# Reading a Greasy, Strand-Edged Site: Heavy-Chain Mutations Against a DUF3515 Family Protein

The target is a DUF3515 family protein from Dermacoccus, and the binder is an antibody Fv with a heavy chain (H:) and a light chain (L:). The site poses a mixed chemical problem. Greasy target residues such as Val36, Ile87, Val115 and Leu133 reward water-shedding side chains, but Ser116 and the exposed protein backbone want hydrogen bonds, and Asp83 and Asp84 add negative charge nearby. A binder has to serve all of these at once.

Every structure and every binding outcome below is computed; no laboratory measurement supports them.

Each candidate mutates the parent, the best design so far. A candidate predicted to bind better becomes the new parent; otherwise the parent stands. Numbering is sequential along each chain, not an antibody scheme.

Target: MGRRGLDSLWVMSARVALTLAGAATLALTACGDSPVAAKPAAQASSSECAAVAKSWPKTVAGLDSYPNSADSTTVHAWGKNADDALIARCGVTSPGPTSDACFSANDVDWVQIPVSGGTRYVTYGREPAIEVLVPSSANLDGTLLAAFAPAAKKIAQGPHRCS

Starting heavy and light chains: VH: DVKLVESGGGLVKLGGSLKLSCAASGFVFENFDLSWVRQTPEKRLELVAVIRVIYDTTYYPDTVKGRFTISRDNAQNTLYLQMSSLKSEDTALYYCARIGPGVFDALDYWGQGTTLTVSS VL: DVVMTQTPLSLPVSLGDQASISCRSSQSLPDDGGIGNFHWYLQKPGQSPKLLIYKASTRASGVPDRFSGSGSGTDFTLKISRVEAEDLGVYFCSQDNSDNTTFGGGTKLEIK

The predicted pose of the binder on its target:
Amino acid sequence: MGRRGLDSLWVMSARVALTLAGAATLALTACGDSPVAAKPAAQASSSECAAVAKSWPKTVAGLDSYPNSADSTTVHAWGKNADDALIARCGVTSPGPTSDACFSANDVDWVQIPVSGGTRYVTYGREPAIEVLVPSSANLDGTLLAAFAPAAKKIAQGPHRCS
Amino acid sequence: DVKLVESGGGLVKLGGSLKLSCAASGFVFENFDLSWVRQTPEKRLELVAVIRVIYDTTYYPDTVKGRFTISRDNAQNTLYLQMSSLKSEDTALYYCARIGPGVFDALDYWGQGTTLTVSS
Amino acid sequence: DVVMTQTPLSLPVSLGDQASISCRSSQSLPDDGGIGNFHWYLQKPGQSPKLLIYKASTRASGVPDRFSGSGSGTDFTLKISRVEAEDLGVYFCSQDNSDNTTFGGGTKLEIK
């Protein structure tokens, strides 16, 4: 359960403060909130994910946007700290038939996949898919997925639905 | 069937480096926390490293912290252990092990192991 | 670190006997009913360890019901009601509370 090994916190030296005006971009990414670790998905460069990236919700479950390390607009995070942040990625492979729970939120179908330390939610019947990773420590459930419907609907629904 | 196959062990001199691999199949690799556990010549079991699904965060006991690095390649279903600054007490049989899902954090599947021998 | 102490170190038995193996932790482990971080493994001769019992008392898939686990807090017990030849090997307890897995030193179950 512990997260002591997550050393994403940047510590500014006292001397960096003297030149912050010219290096503000580097210093801000180093000095502010520690970004949550993330990587773009395999299909992140698709035209579908470019459209999704413009439609991420402003807030999710009352949480504001949070910085992440992916350097891609197709990855977005929400939270108050790096240990509890939700991460959404566009460009994962849509799930095939599965025994995992399948449900709808605002007319978007999702598969709920239990994983170590949390839950992955992946859009079903849309390719590429959107993944939302929710750590157990965030203490949130799948009702948060309603906020992702505008983003998910940028990707066309295929013939497969939850039923 | 879940299968974990370690490789890359061998004989290494004090202070040397070696990288172990673990090929996984039979489960959705990216959904599970994974670990390396070693068995010493005295037959004691010791956790070496953990890599978690959530954010790829890692854990190391103090005995190896700073010398060993666990990593995973989800596209290739492969877990790695990069070892450096090797000591005689690192001589052991190294197992790749899967951490059971959810709140059941038992090591539910183990590989056959690969042997590291550190010589002077 | 949480130190796990197993007794006995060696347990000679005749086939058909009951066997009992104890494991004591240096710190109390959580006892909240559904969350267990105490487990038992069996390492048969020439094999890697295999999960035997998880969450102190739940048998892993395929484990015969002659194996039972119990305990809470600092004291845990594994019992085998009728030892069979396939049960021989080294039994390890473990805990994974405090973000670090630690193992007992092992108990060798062997024929007398």

## H:I54D + H:T58S

How does the H:I54D + H:T58S candidate stack up against the parent on predicted binding? Far behind it. In the parent, H:Ile54 in CDR-H2 nestles against target Gly117, Leu133 and Pro135, while H:Thr58 in the same loop has no steady contact. The candidate has no reliably modelled placement, so its new contacts can't be read. A charged Asp probably suits this greasy spot poorly, although H:T58S changes alongside it.

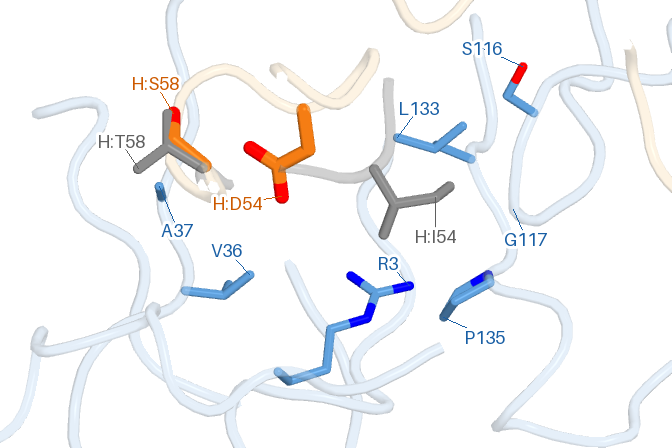
H:I54D and H:T58S laid onto the parent's pose, with old side chains gray, new ones orange and target residues, including Gly117, Leu133 and Pro135, blue. Only one of the repeated predictions is pictured each time, with dashes for its possible hydrogen bonds; the text counts only contacts that most of the models share.

## H:D33S + H:I54N

So if I introduce H:D33S + H:I54N, does predicted binding go down? Yes, it drops, plainly. H:Asp33 in CDR-H1 gives a backbone hydrogen bond to target Ser116 and also rests against it; Ser33 keeps only the bond. Asn54 just grazes Leu133, where Ile54 had three neighbors. The whole pose moves too: H:Tyr55 trades Val36 and its bond to the Ala85 backbone for Ala38 and Arg89, H:Asp56 loses its salt bridge with Lys39, and H:Ile99 gains a backbone bond to Ser116. Polar Asn is probably a weak substitute for greasy Ile, but the two mutations can't be separated.

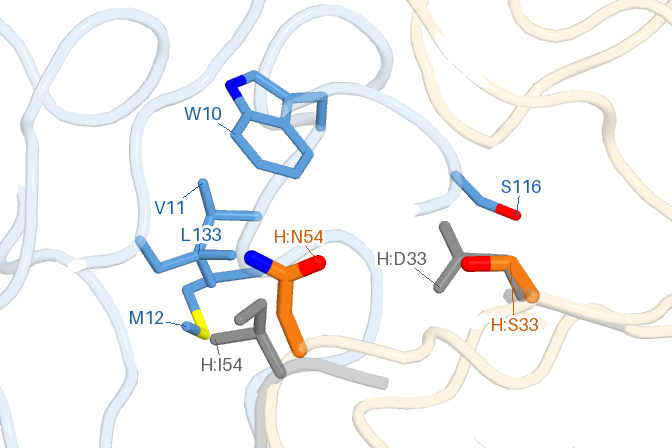
H:I54N and H:D33S, with the old binder laid onto the new pose, near target Ser116 and Leu133.

## H:F32H + H:V103S

True or false: H:F32H + H:V103S strengthens predicted binding to the target. True, binding improves, and both mutations carry forward in the new parent. The contacts don't say why. In CDR-H1, His32 brushes target Ser116 just as Phe32 did, and position 103 in CDR-H3 has no steady contact before or after. The pose shifts, and the salt bridge from H:Asp56 to Lys39 is lost, which by itself would not suggest a gain.

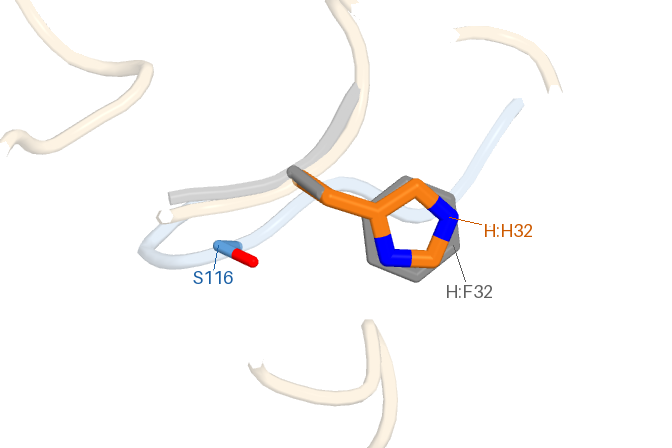
H:F32H beside target Ser116.

## H:I54S

What is the effect of H:I54S on the predicted affinity of the binder for the target? Affinity decreases by a large margin. This time the mutation is alone, so the loss belongs to position 54. Ile54 covers target Gly117, Leu133 and Pro135; with Ser there, the model finds no dependable pose. Ser is small and polar, so it likely leaves the greasy patch poorly covered.

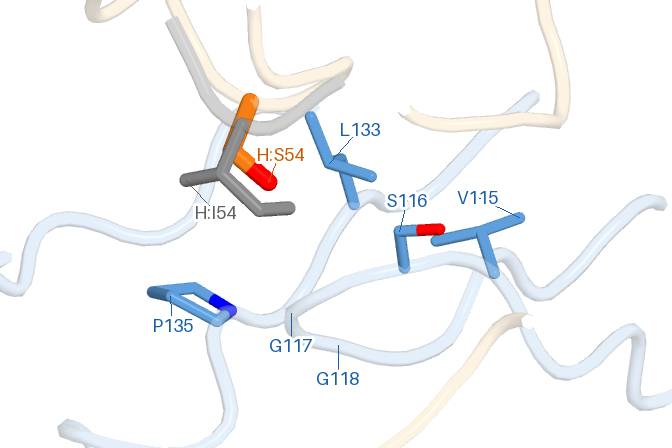
H:I54S laid onto the parent's pose, near target Gly117, Leu133 and Pro135.

## H:G100T

How does the H:G100T candidate compare with the parent on predicted binding? It falls far behind. H:Gly100 sits in CDR-H3 and only skims target Ser116, so few contacts are at stake directly. Even so, the candidate's placement becomes untrustworthy. Gly has no side chain, and the added bulk of Thr may not fit here.

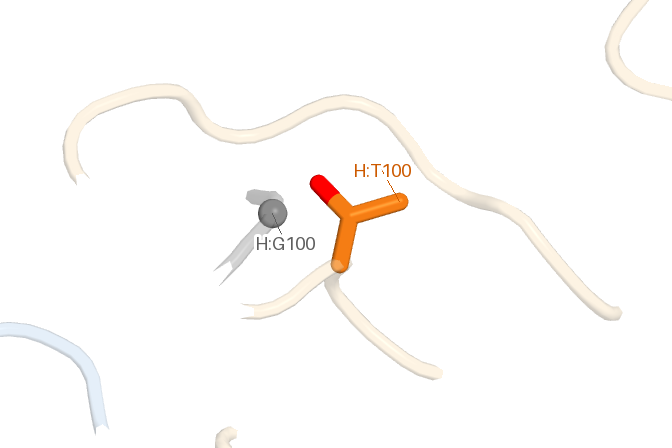
H:G100T, with no target residue close enough to be drawn.

## H:D33E + H:P101D

If I introduce H:D33E + H:P101D, does predicted binding go down? Yes, steeply. Asp33 holds Ser116 through its backbone and touches it as well, while H:Pro101 in CDR-H3 leans on target Val115. Neither new residue has a placement firm enough to interpret. A charge beside greasy Val115 is a plausible cost, but Glu33 is also longer than Asp, and this pair can't apportion the blame.

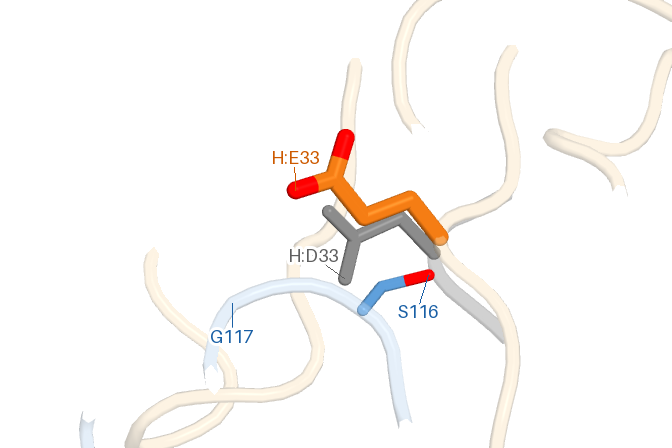
H:D33E laid onto the parent's pose, near target Ser116 and Gly117.

## H:N31D + H:D56S

True or false: H:N31D + H:D56S strengthens predicted binding. False; binding gets weaker. H:Asn31 in CDR-H1 lies against target Val115, shares a backbone-to-backbone hydrogen bond with Ser116 and bonds to Arg120. Asp31 keeps the first two and turns the third into a salt bridge, which looks like an upgrade. H:Asp56 in CDR-H2 only grazed Lys39, and Ser56 loses even that. The contacts don't account for the drop.

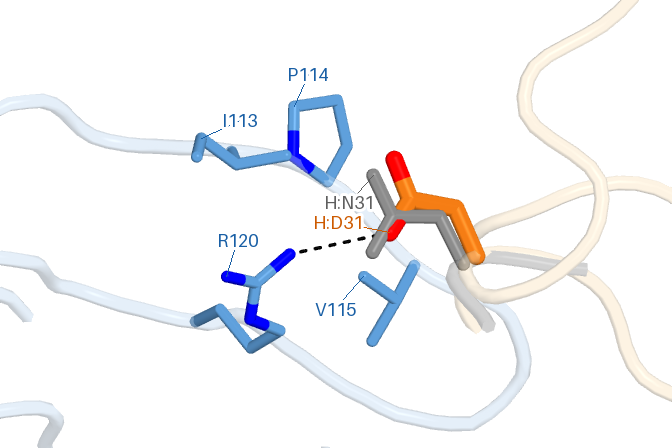
H:N31D near target Val115 and Arg120.

## H:H32F + H:Y55T

What do H:H32F + H:Y55T do to the computed affinity? They decrease it greatly. The first mutation restores the starting Phe at a position that merely brushes Ser116. The second removes H:Tyr55, which lies against target Val36, Asp83 and Ile87 and whose side chain hydrogen-bonds to the Ala85 backbone. No secure pose remains. Losing the broad aromatic ring is a likely contributor, though H:H32F may add to the loss.

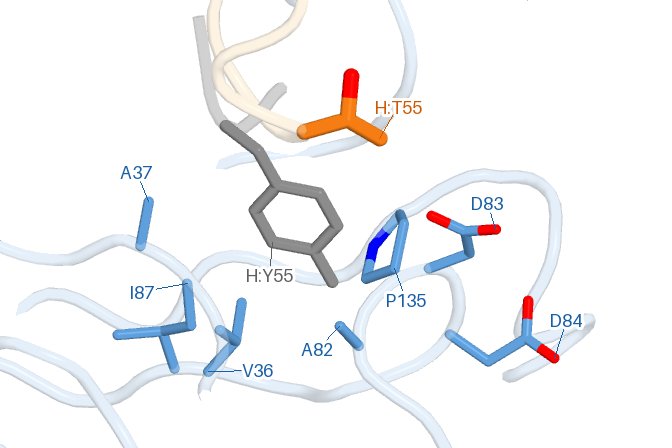
H:Y55T near target Val36, Asp83 and Ile87.

## H:Y55K

Where does the H:Y55K candidate stand against the parent on predicted binding? Far behind. With nothing else changed, position 55 answers for the result. Lys might be expected to like nearby Asp83, yet the model gives no dependable placement. Lys has no aromatic ring to spread over Val36 and Ile87, and that probably outweighs any attraction of charge.

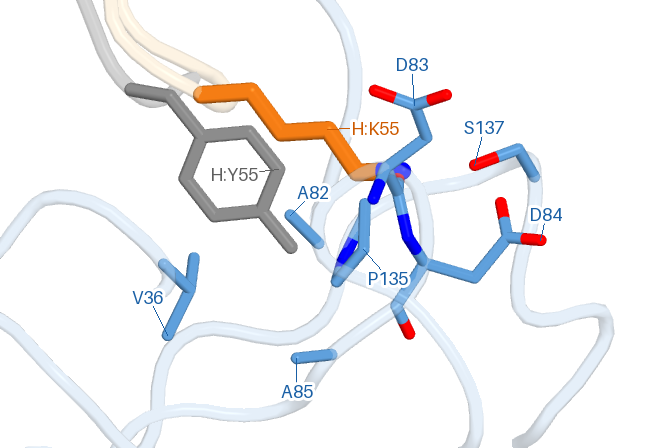
H:Y55K laid onto the parent's pose, near target Val36, Asp83 and Ala85.

## H:D33R

Does predicted binding go down if I introduce H:D33R? Yes, by a wide margin. This mutation also stands alone. Asp33 makes its backbone bond to target Ser116 and sits close against that residue; with Arg, the pose can't be trusted. Arg is much bulkier than Asp, so crowding next to Ser116 is a reasonable suspicion.

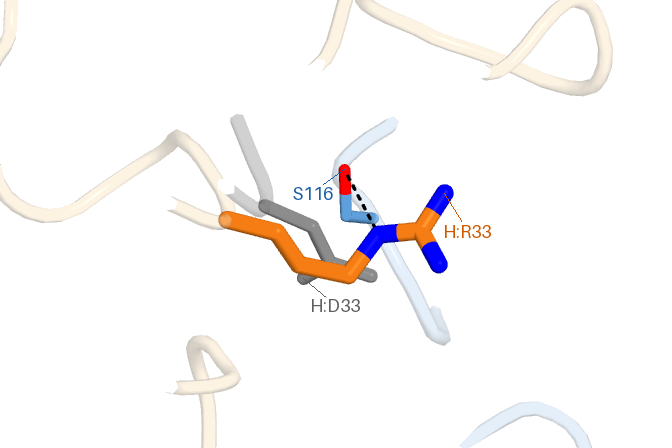
H:D33R beside target Ser116.

## H:N31Q + H:D33Y

True or false: H:N31Q + H:D33Y strengthens predicted binding. False; it becomes far weaker. Both positions are in CDR-H1 and both engage Ser116, with Asn31 also reaching Val115 and Arg120. The candidate yields no reliable contacts for either. Both new side chains are larger than the old ones, so bulk may again be the trouble, but the shares can't be divided.

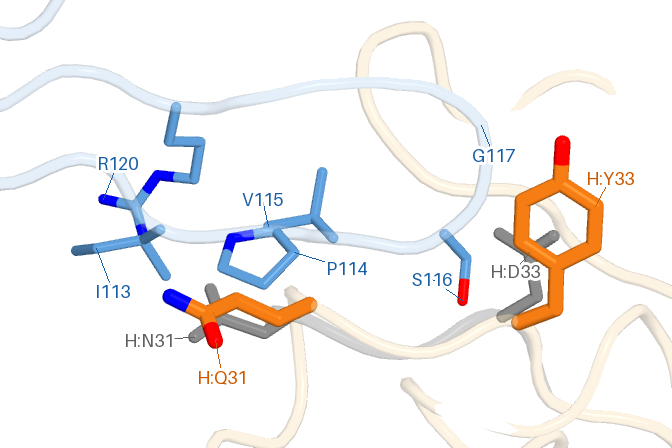
H:N31Q and H:D33Y laid onto the parent's pose, near target Val115, Ser116 and Arg120.

## H:I54L + H:G100A

What is the effect of H:I54L + H:G100A on predicted affinity? A large decrease. Leu is as greasy as Ile, so lost greasiness can't explain this one. The model offers no solid pose in which to compare Leu54 with Ile54 over Gly117, Leu133 and Pro135. Leu's different shape or the extra methyl group at position 100 could be responsible; the pair doesn't tell us which.

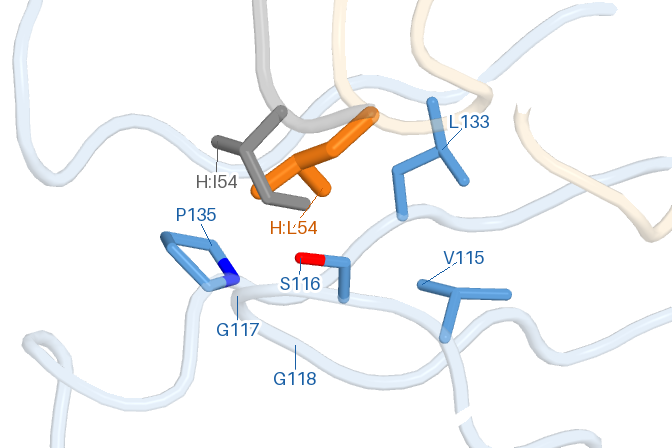
H:I54L near target Gly117, Leu133 and Pro135.

## H:D33Y + H:Y55R

How does H:D33Y + H:Y55R measure up to the parent on predicted binding? It is far behind. One mutation puts a bulky ring where Asp33 meets Ser116; the other takes the ring away from the patch around Val36, Asp83 and Ile87. The modelled placement is too uncertain to read. Misplaced bulk and a missing ring are both plausible causes, and they remain tangled.

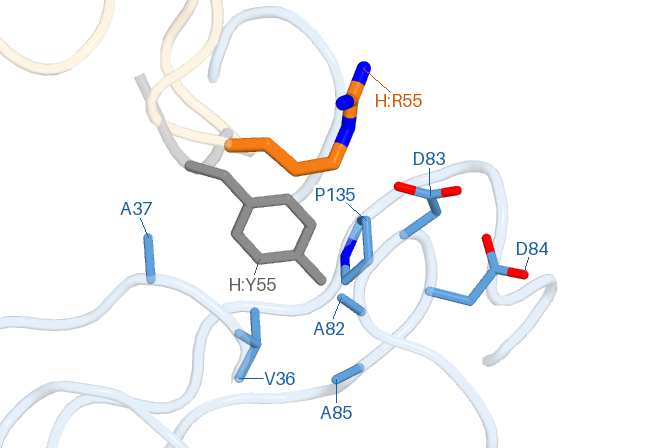
H:Y55R laid onto the parent's pose, near target Val36, Asp83 and Ala85.

## H:G100Y

If I introduce H:G100Y, does predicted binding drop? Yes, severely. Gly100 touches Ser116 only lightly, and Tyr could in principle offer more surface. Instead, the model loses any convincing pose. The likeliest reading is size: this part of CDR-H3 seems to lack room for a large side chain.

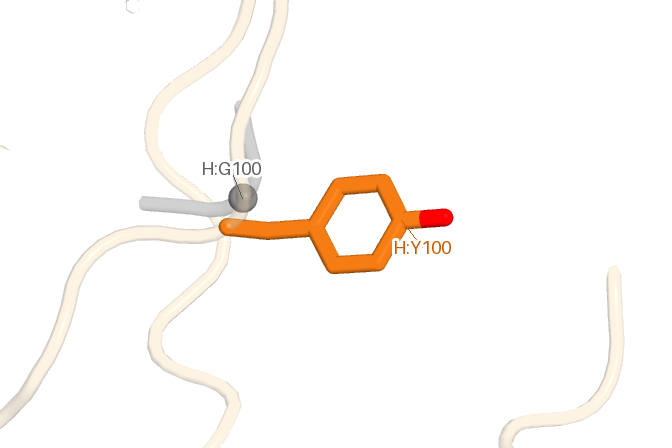
H:G100Y, with no target residue close enough to be drawn.

## H:P101L

True or false: H:P101L strengthens predicted binding. True, and by a large margin; Leu101 carries forward in the new parent. Pro101 touched only target Val115, while Leu101 covers Pro114 as well. Around it, H:Ile99 and H:Gly100 gain backbone hydrogen bonds to Ser116, and H:Gly102 gains a backbone-to-backbone bond with Val115. Asn31 gives up its bond to Arg120. Leu's larger greasy side chain probably suits this greasy stretch.

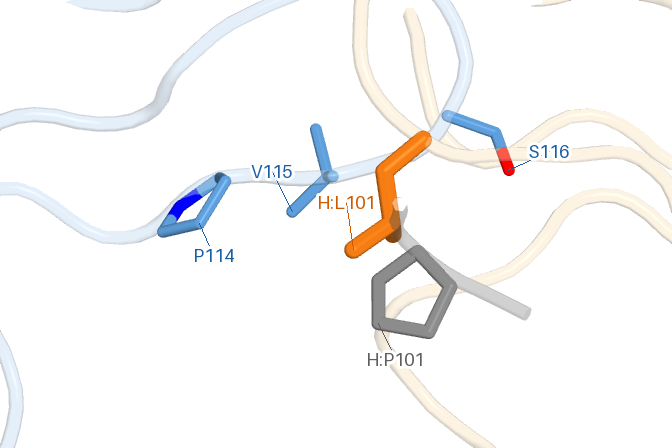
H:P101L near target Pro114, Val115 and Ser116.

## H:T57D + L:G33N

What happens to predicted affinity with H:T57D + L:G33N? It decreases plainly. Neither H:Thr57 in CDR-H2 nor L:Gly33 in CDR-L1 has a steady target contact, and neither replacement finds one. Elsewhere there are apparent gains: Asn31 bonds to Arg120, Ile54 touches Pro135, and Tyr55 bonds to the Ala82 backbone. The contacts therefore leave the loss unexplained.

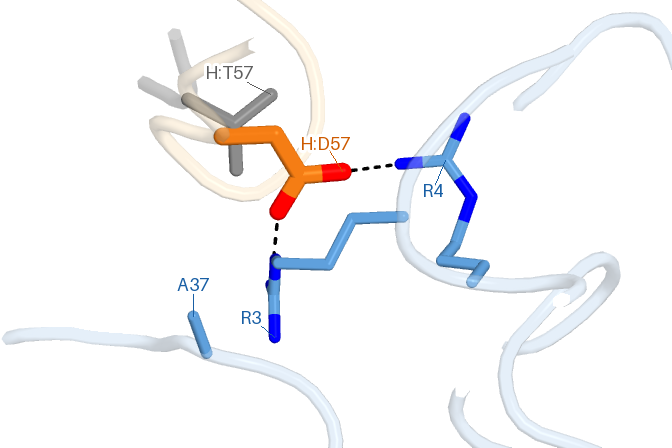
H:T57D near target Arg3, Arg4 and Ala37.

## H:G100I + H:L101Y

How does H:G100I + H:L101Y compare with the parent on predicted binding? It is far behind. Tyr101 still meets Val115 and adds Ser116, but leaves Pro114. Ile100 has no steady contact. The pose shifts, costing the backbone bonds of residues 99 and 100 to Ser116 and of Gly102 to Val115 and Gly117. New links from H:Glu30 and Asn31 to Arg120 don't make up for this. Added bulk in CDR-H3 may disturb its backbone, though neither mutation can be blamed alone.

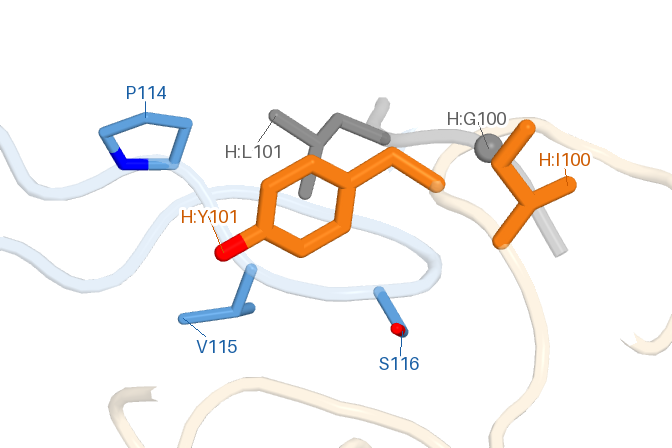
H:L101Y and H:G100I near target Pro114, Val115 and Ser116.

## The best design

The overall best is the parent carrying H:F32H, H:V103S and H:P101L. It is predicted to bind far better than the start, with moderate confidence in its modelled interface.

Best heavy and light chains: VH: DVKLVESGGGLVKLGGSLKLSCAASGFVFENHDLSWVRQTPEKRLELVAVIRVIYDTTYYPDTVKGRFTISRDNAQNTLYLQMSSLKSEDTALYYCARIGLGSFDALDYWGQGTTLTVSS VL: DVVMTQTPLSLPVSLGDQASISCRSSQSLPDDGGIGNFHWYLQKPGQSPKLLIYKASTRASGVPDRFSGSGSGTDFTLKISRVEAEDLGVYFCSQDNSDNTTFGGGTKLEIK

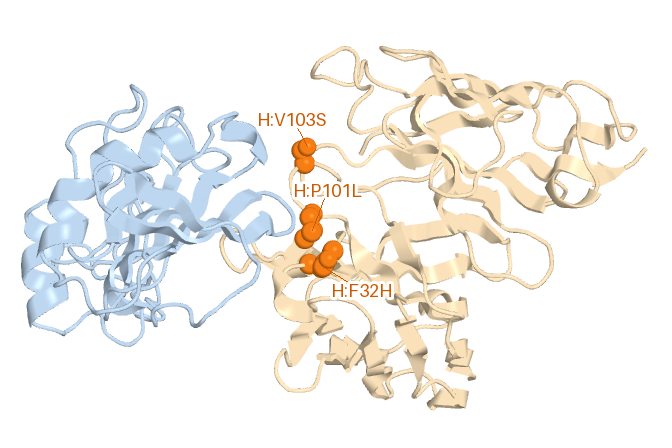
The whole final complex, target pale blue and binder pale orange, with the side chains that differ from the start as orange spheres.

## What this target wants from a binder

The modelled interface is carried by the heavy chain. At position 54, the predictions favor Ile over Gly117 and Leu133; Ser alone costs a great deal, and Asp, Asn and Leu also fare worse in combinations. At 55, they favor Tyr, whose ring and side-chain hydrogen bond serve the Val36 to Ile87 patch; avoid Lys, and be wary of Thr and Arg.

At 33, compact Asp beside Ser116 is favored. Arg is clearly poor, while Ser, Glu and Tyr were tried only with partners. Asn31 is best kept, though its replacements were never tested alone.

In CDR-H3, keep Gly100 bare: Thr and Tyr each fail alone in the predictions. Place greasy Leu at 101 against Pro114 and Val115, and preserve the backbone bonds that residues 99 to 103 make to the target. His32 and Ser103 came as a helpful pair, for reasons the contacts don't reveal. The broad lesson is to match grease with grease, spare the crowded spots, and remember that an added contact doesn't guarantee a better prediction.